Student: The target is Cmr5, a type III-B CRISPR protein from Rhodospirillales: MTSPSPGPDLAQRRAQHALNAIKAYRDASTSEVPDKQKKAYAGYVKSLPAAIVMNGLGQALATELAQGKKDTAKGQGGLSPDAHQQIYRHVQDWLCGSDPQAPFRDAGNGTTMLLERLYASDQTTYLRAQAEALLYLGWLKKFANALLGGGDEE

The starting minibinder is: GRVLTEPEEDRALVLLAMLIDMLEREQGEEVEDAAERELFAIVRSPEEDREEAIRAVMDRLAGEIGFRERHAAEFDALDAVLQ

Backbone model:
């Protein structure tokens, strides 16, 4: 008669993926991710959506990577100790991940894979990826503020 | 309140965050800090108190005229998680 609700829709999966990402970053040991960087993440992620709207997704993400420390270990499947790098990685993991509706589904996990796919995209694909990134960043912002301590420097 | 398992807490927080976001959009975007403060208070609570804290926010949201009816699927899913 009454059946259970269907499984989560894209909007729920997007929010869930963001929560999982923030919890993993929050729960990393201090030796893997310094507490100062966890706090900085919350501050930096607030600025990224506006940068995307003004400069486009590719440019905003390239700028995010450039602001991070270049000697940070990456590509090990672990967390970046640099918050700028980690924000880029979180957006990449969603857009290039395994969700059936990911814009670059199953694209792989190379250090700059998302930028490479964006560069190769036609305009329709690029704009779809940008819209999805903005929705995902909305959730990253909310959960980072809630779980990583608000990001208030002063 | 009972201690929620990690998957239960995660699903409850997702549903609650979605409900808060929906209410903010229906009322305009004036009060973003309020939503984040509510989520922060829950995750700050001891594990044994989180079910009750989630329920309190849920009850506050349900007090907005017509809101529970407009978003019954999300409220029902949240009730199911919390039992």
């Amino acid at each position: 008669m009454t059946s259970p609700s269907p499984g989560p829709d894209l909007a729920q999966r997007r929010a869930q993926h963001a929560l999982n990402a923030i919890k993993a970053y929050r729960d990393a040991s201090t030796s893997e991710v310094p507490d100062k960087q966890k706090k900085a993440y919350a501050g930096y992620v607030k600025s990224l959506p506006a940068a995307i709207v003004m400069n486009g997704l590719g440019q905003a993400l390239a700028t995010e990577l450039a602001q991070g420390k270049k000697d940070t270990a990456k590509g090990q499947g672990g967390l970046s100790p640099d918050a700028h790098q980690q924000i880029y990685r979180h957006v990449q993991d969603w857009l290039c991940g395994s969700d059936p509706q990911a814009p670059f589904r199953d694209a792989g996990n190379g250090t700059t894979m998302l930028l490479e796919r964006l560069y190769a995209s036609d305009q329709t694909t690029y704009l779809r990826a940008q819209a999805e990134a903005l929705l995902y960043l909305g959730w990253l912002k909310k959960f980072a503020n809630a779980l990583l301590g608000g990001g208030d420097e002063e | 309140g009972r201690v929620l398992t990690e998957p239960e807490e995660d699903r409850a927080l997702v549903l609650l965050a979605m409900l808060i976001d929906m209410l903010e959009r229906e009322q305009g975007e004036e009060v973003e800090d309020a939503a984040e403060r509510e989520l922060f208070a829950i995750v700050r609570s001891p594990e044994e108190d989180r079910e009750e804290a989630i329920r309190a926010v849920m009850d506050r949201l349900a007090g907005e005229i017509g809101f529970r009816e407009r978003h019954a699927a999300e409220f029902d899913a949240l009730d199911a998680v919390l039992q």

Where do they meet?

Tutor: Two binder helices cover a mostly helical site. The first lies along the target's Ala11 to Lys23, reaching Trp139, Lys142 and Phe143; the second meets the target's Lys142 to Leu147. All structures and outcomes here are model predictions, not experimental results.

Student: Binder Glu6 forms a salt bridge with target Lys23, while Glu36 touches target Lys142 and hydrogen-bonds to Asn145. Is E6N+E36K predicted to improve on the start?

Tutor: No, it is a large step backward, with no reliable bound arrangement. Losing the bridge could hurt, as could placing a lysine beside Lys142; this variant cannot separate them.

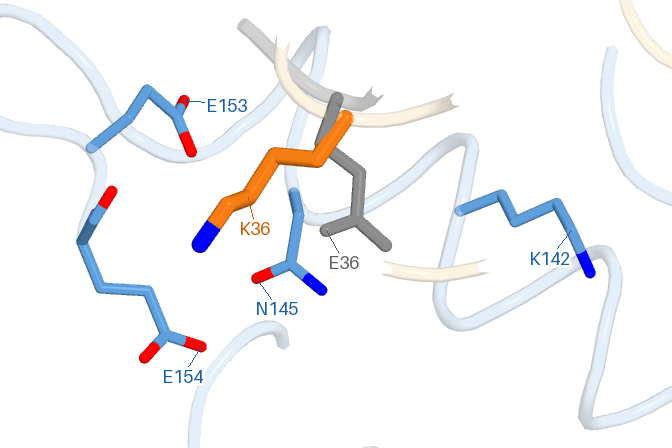
E36K near target Lys142 and Asn145, with the old side chain gray, the new orange and target residues blue. In every panel, a dashed line is a polar contact in that particular model; some don't hold up in repeat predictions, and the text doesn't count them.

Student: Binder Leu15 and Leu39 only graze target Gln12 and Ala146, respectively. Does L15H+L39I improve predicted affinity?

Tutor: Yes, and it becomes the current lead. His15 remains marginal, but Ile39 settles against target Phe143 and Ala146, and binder Ala35 meets target Lys142. Better nonpolar packing may explain the gain, though neither swap is isolated.

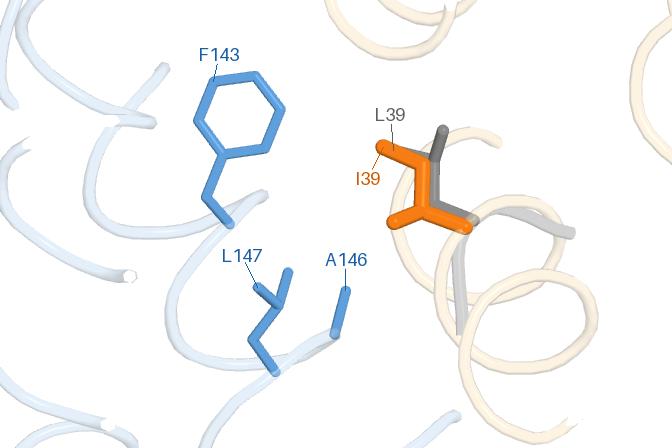
L39I beside target Phe143, Ala146 and Leu147.

Student: That Ala35 now rests against target Lys142. Does A35G damage the interface?

Tutor: Yes, binding likely suffers. Gly35 makes no steady contact, and binder Asp21 loses its salt bridge to Lys142, though Glu24 gains one. The missing methyl group probably matters, and glycine may also loosen the helix.

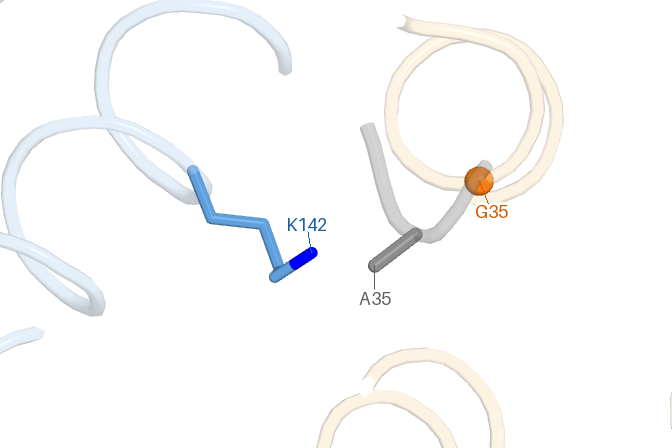
A35G beside target Lys142.

Student: Binder Glu6 bridges to target Lys23 but also sits near the like-charged Asp27. What is expected of E6W?

Tutor: Greatly diminished binding, with no trustworthy placement of the binder. Tryptophan removes any repulsion, but sacrifices the bridge and adds bulk at an apparently charge-friendly spot.

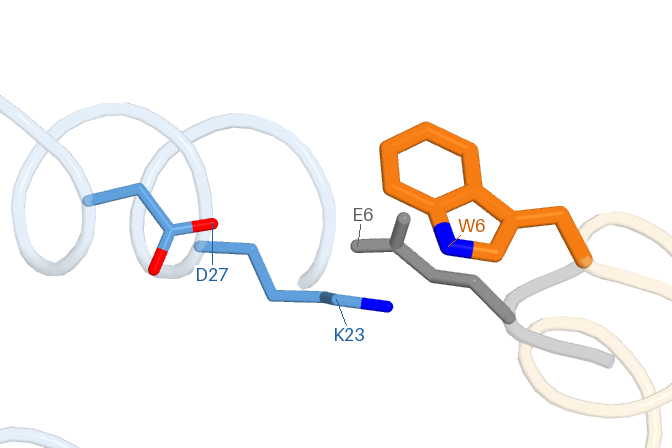
E6W near target Lys23 and Asp27.

Student: Binder His15 skims target Gln12, and Phe40 lies against target Ala146. Is H15L+F40R predicted to beat the current lead?

Tutor: Yes, it takes over, keeping Ile39. The restored Leu15 still only skims Gln12. Arg40 retains the Ala146 contact and hydrogen-bonds to the target's Asn145 backbone, while binder Arg11 regains an earlier hydrogen bond to Gln12. Either bond could contribute.

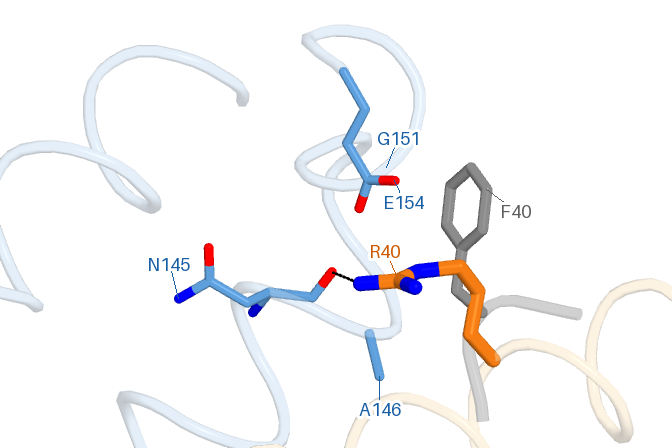
F40R near target Asn145, Ala146 and Gly151.

Student: Binder Val14 nestles among target Ala15, Gln16 and Leu19. Does V14L raise predicted affinity?

Tutor: No, it drops sharply. Leu14 keeps Ala15 and Gln16 but trades Leu19 for Phe143. The longer side chain probably fits this snug spot poorly.

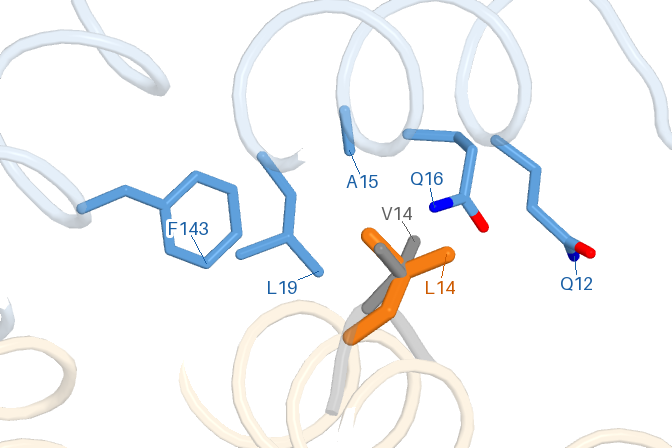
V14L among target Ala15, Gln16, Leu19 and Phe143.

Student: And does V14A, at that same spot, harm the interface?

Tutor: Yes, binding likely suffers, though less severely. Ala14 touches only target Gln16, and binder Glu6 loses its bridge to target Lys23, while Glu9 gains one. Alanine seems to underfill a space that suits valine.

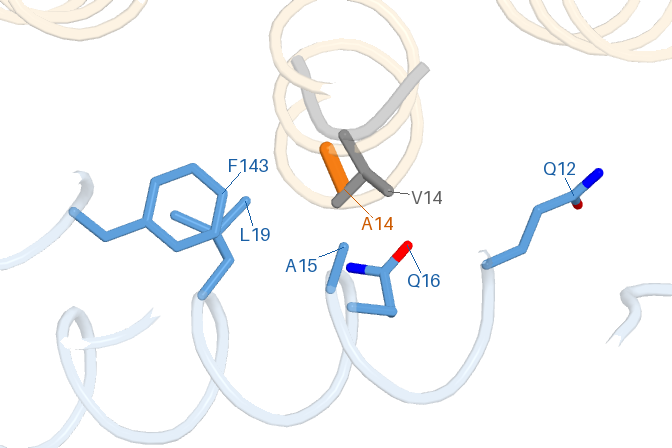
V14A among target Ala15, Gln16 and Leu19.

Student: In the current lead, Glu36 contacts target Asn145 and Ile39 contacts target Ala146. What is expected of E36L+I39N?

Tutor: Probably much weaker binding; no dependable complex emerges. Leucine removes a charge near target Lys142, and asparagine brings a polar group to a nonpolar patch. Either could be responsible.

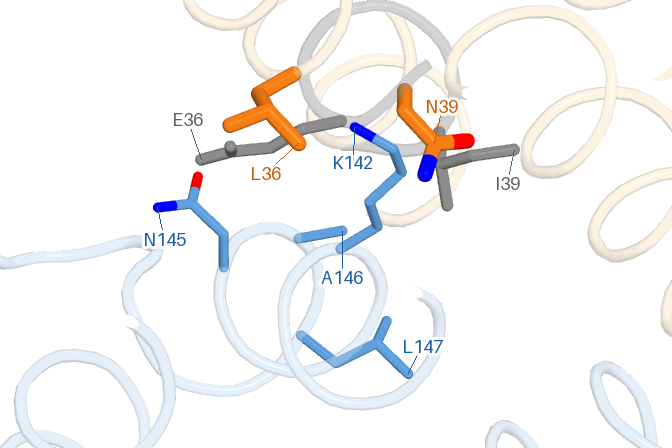
E36L+I39N near target Lys142, Asn145, Ala146 and Leu147.

Student: Binder Asp10 touches target Leu19 and bridges to Lys23. Met18 lies against target Ala11, Gln12, Ala15 and Trp139. Is D10N+M18R a predicted improvement?

Tutor: No, a step backward. Asn10 hydrogen-bonds to target Asn20 and Lys23 but cannot form the bridge. Arg18 keeps Trp139, bridges to target Asp9 and hydrogen-bonds to Gln12, yet leaves both alanines. The new polar links apparently do not repay the losses.

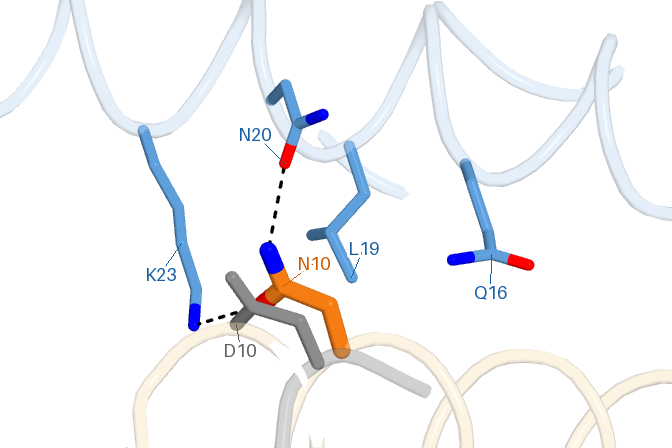
D10N near target Leu19, Asn20 and Lys23.

Student: Asp10 therefore keeps its bridge, and binder Ala17 sits against target Trp139 and Phe143. Does D10Y+A17Y strengthen predicted binding?

Tutor: No, it falls steeply, and the binder's position becomes uncertain. Two large rings replace small side chains, so crowding is plausible, as is the cost of losing Asp10's charge.

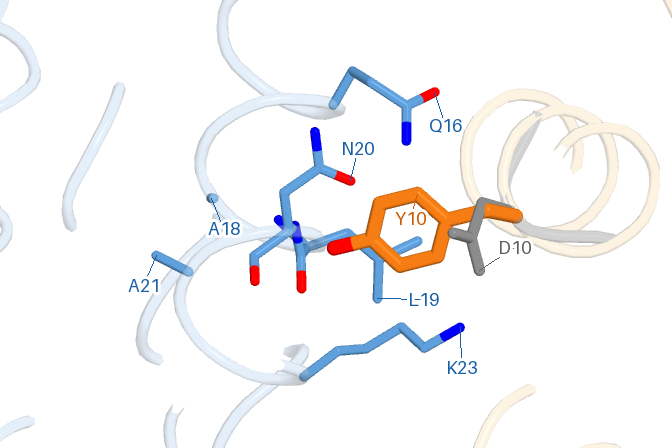
D10Y laid onto the earlier design's pose, near target Gln16, Leu19, Asn20 and Lys23.

Student: Binder Leu13 just brushes target Leu19. Does L13V damage the interface?

Tutor: No, binding likely holds, and the current lead stays. Val13 makes fuller contact with Leu19 without a clear gain, suggesting a tolerant edge position.

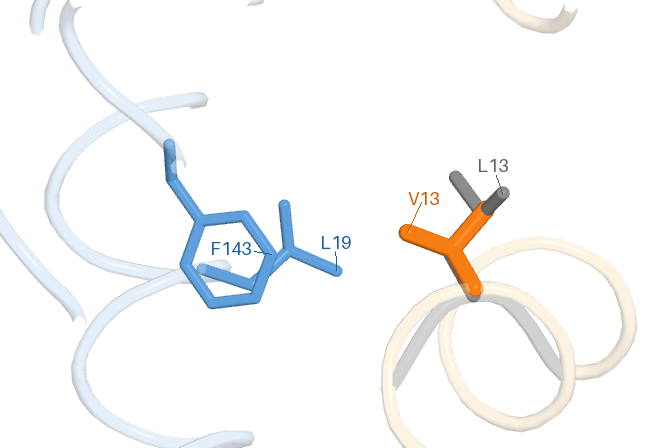
L13V near target Leu19 and Phe143.

Student: Binder Glu6 pairs with target Lys23, and Arg40 meets target Ala146 and the Asn145 backbone. What is expected of E6W+R40I?

Tutor: Much poorer binding, with no credible docking. Isoleucine cannot make arginine's hydrogen bond, but E6W alone was already very damaging, so this says little about position 40.

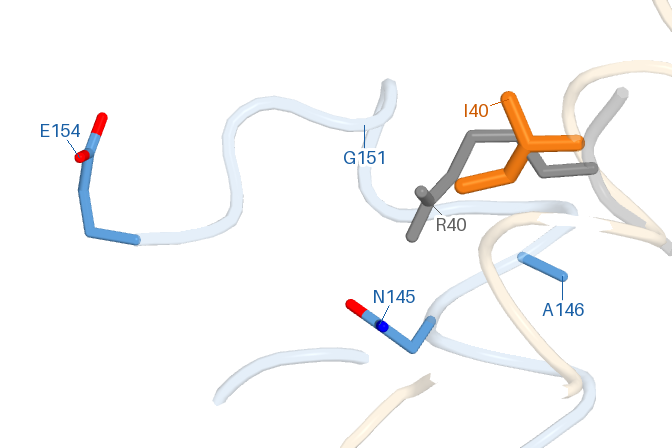
R40I near target Asn145, Ala146 and Gly151.

Student: Binder Ala35 now makes only glancing contact with target Lys142. Is A35V predicted to beat the current lead?

Tutor: Yes, and it is carried forward. Val35 leans against Lys142, and binder Asp21 gains contact with target Trp139. Lysine has a long hydrocarbon stem, which valine's extra methyl groups probably cover better.

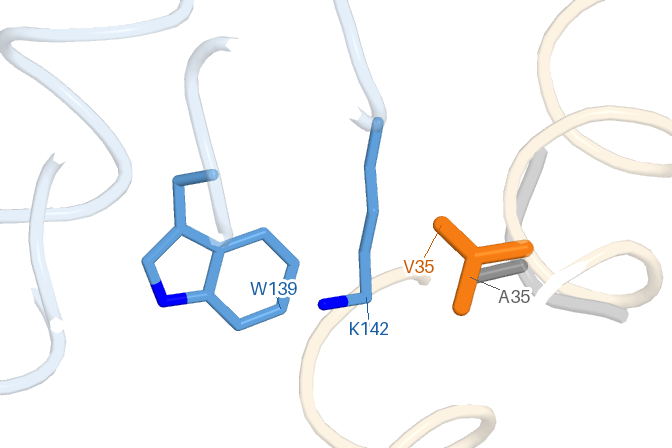
A35V beside target Trp139 and Lys142.

Student: Binder Glu32, in a loop, has no steady target contact. Does E32D improve predicted affinity?

Tutor: No, it is steady, so Glu32 stays. Asp32 keeps the charge and only grazes target Lys141, probably too peripheral a contact to matter.

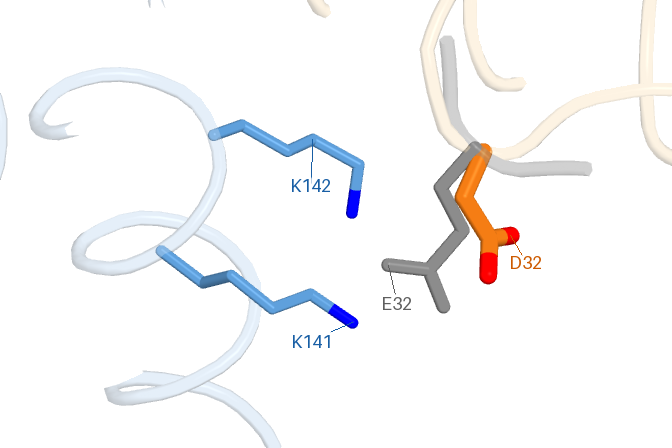
E32D near target Lys141 and Lys142.

Student: Binder Arg11 hydrogen-bonds to target Gln12, and Arg40 to the target's Asn145 backbone. Does R11K+R40Y hurt the interface?

Tutor: No, binding likely holds, leaving the current lead in place. Lys11 loses its hydrogen bond, while Tyr40 lies against target Ala146 and Gly150 and bonds to the Gly151 backbone. Both swaps may be neutral, or they may cancel.

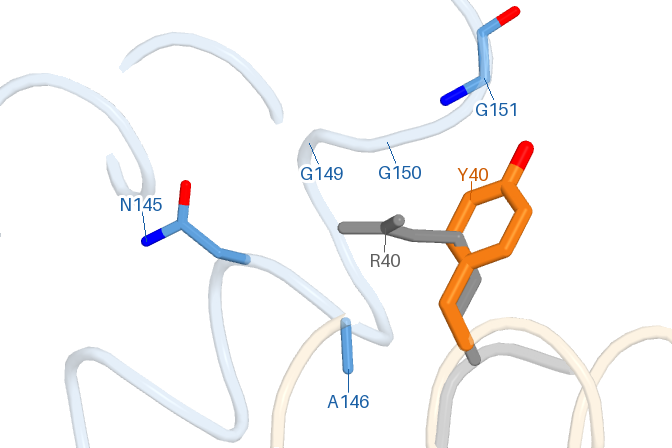
R40Y near target Asn145, Ala146, Gly150 and Gly151.

Student: Binder Val35 rests against target Lys142. What is expected of V35K?

Tutor: Greatly diminished binding. Lys35 makes no steady contact, and binder Asp21 loses touch with target Trp139. Lost packing and repulsion between the lysines are plausible causes.

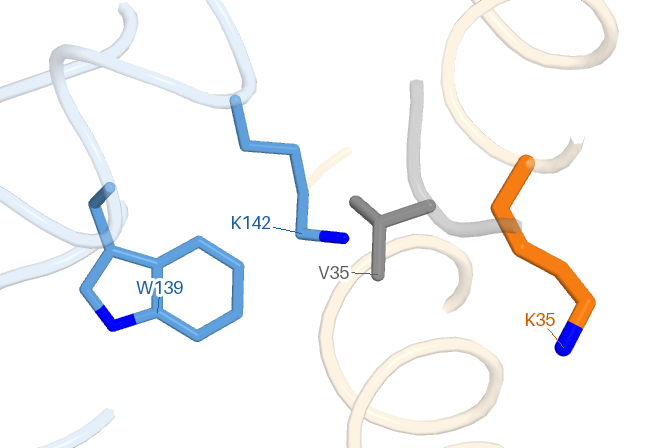
V35K near target Trp139 and Lys142.

Student: Which design is best overall?

Tutor: The one carrying A35V+L39I+F40R, predicted to be far better than the start, with a confidently modelled interface: GRVLTEPEEDRALVLLAMLIDMLEREQGEEVEDAVEREIRAIVRSPEEDREEAIRAVMDRLAGEIGFRERHAAEFDALDAVLQ

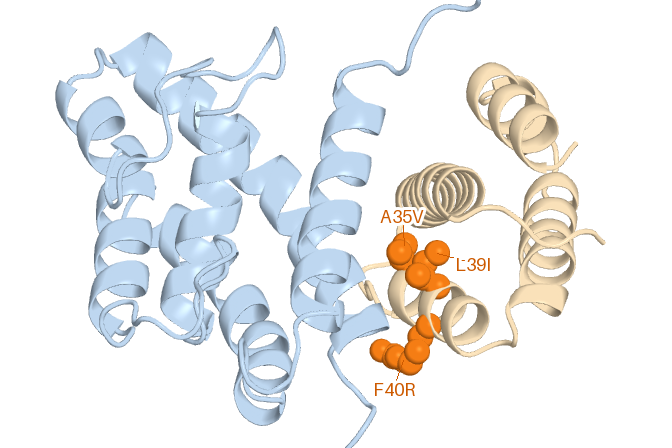
The final complex, with the target pale blue, the binder pale orange and side chains that differ from the start as orange spheres.

Student: So what does this target want from a binder?

Tutor: The predictions favor closely fitting nonpolar side chains flanked by acidic ones. The clearest preferences are valine at binder position 14, against target Ala15, Gln16 and Leu19, and valine at 35, against target Lys142. Ala17, Met18, Ile39 and Val43 complete the binder's nonpolar face, covering target Trp139, Phe143, Ala146 and Leu147.

They also favor keeping the binder's Glu6 and Asp10 opposite target Lys23, and Asp21 and Glu36 near target Lys142, though only Glu6 was changed alone. Position 40 appears to suit a long side chain that reaches the target's backbone, arginine or perhaps tyrosine. Positions 13 and 32 tolerate conservative swaps.

Avoid enlarging or shrinking Val14, glycine or lysine at 35, and tryptophan at 6. On the weaker evidence of paired swaps, be wary of tyrosines at 10 and 17, and of polar or charged residues at 18 and 39.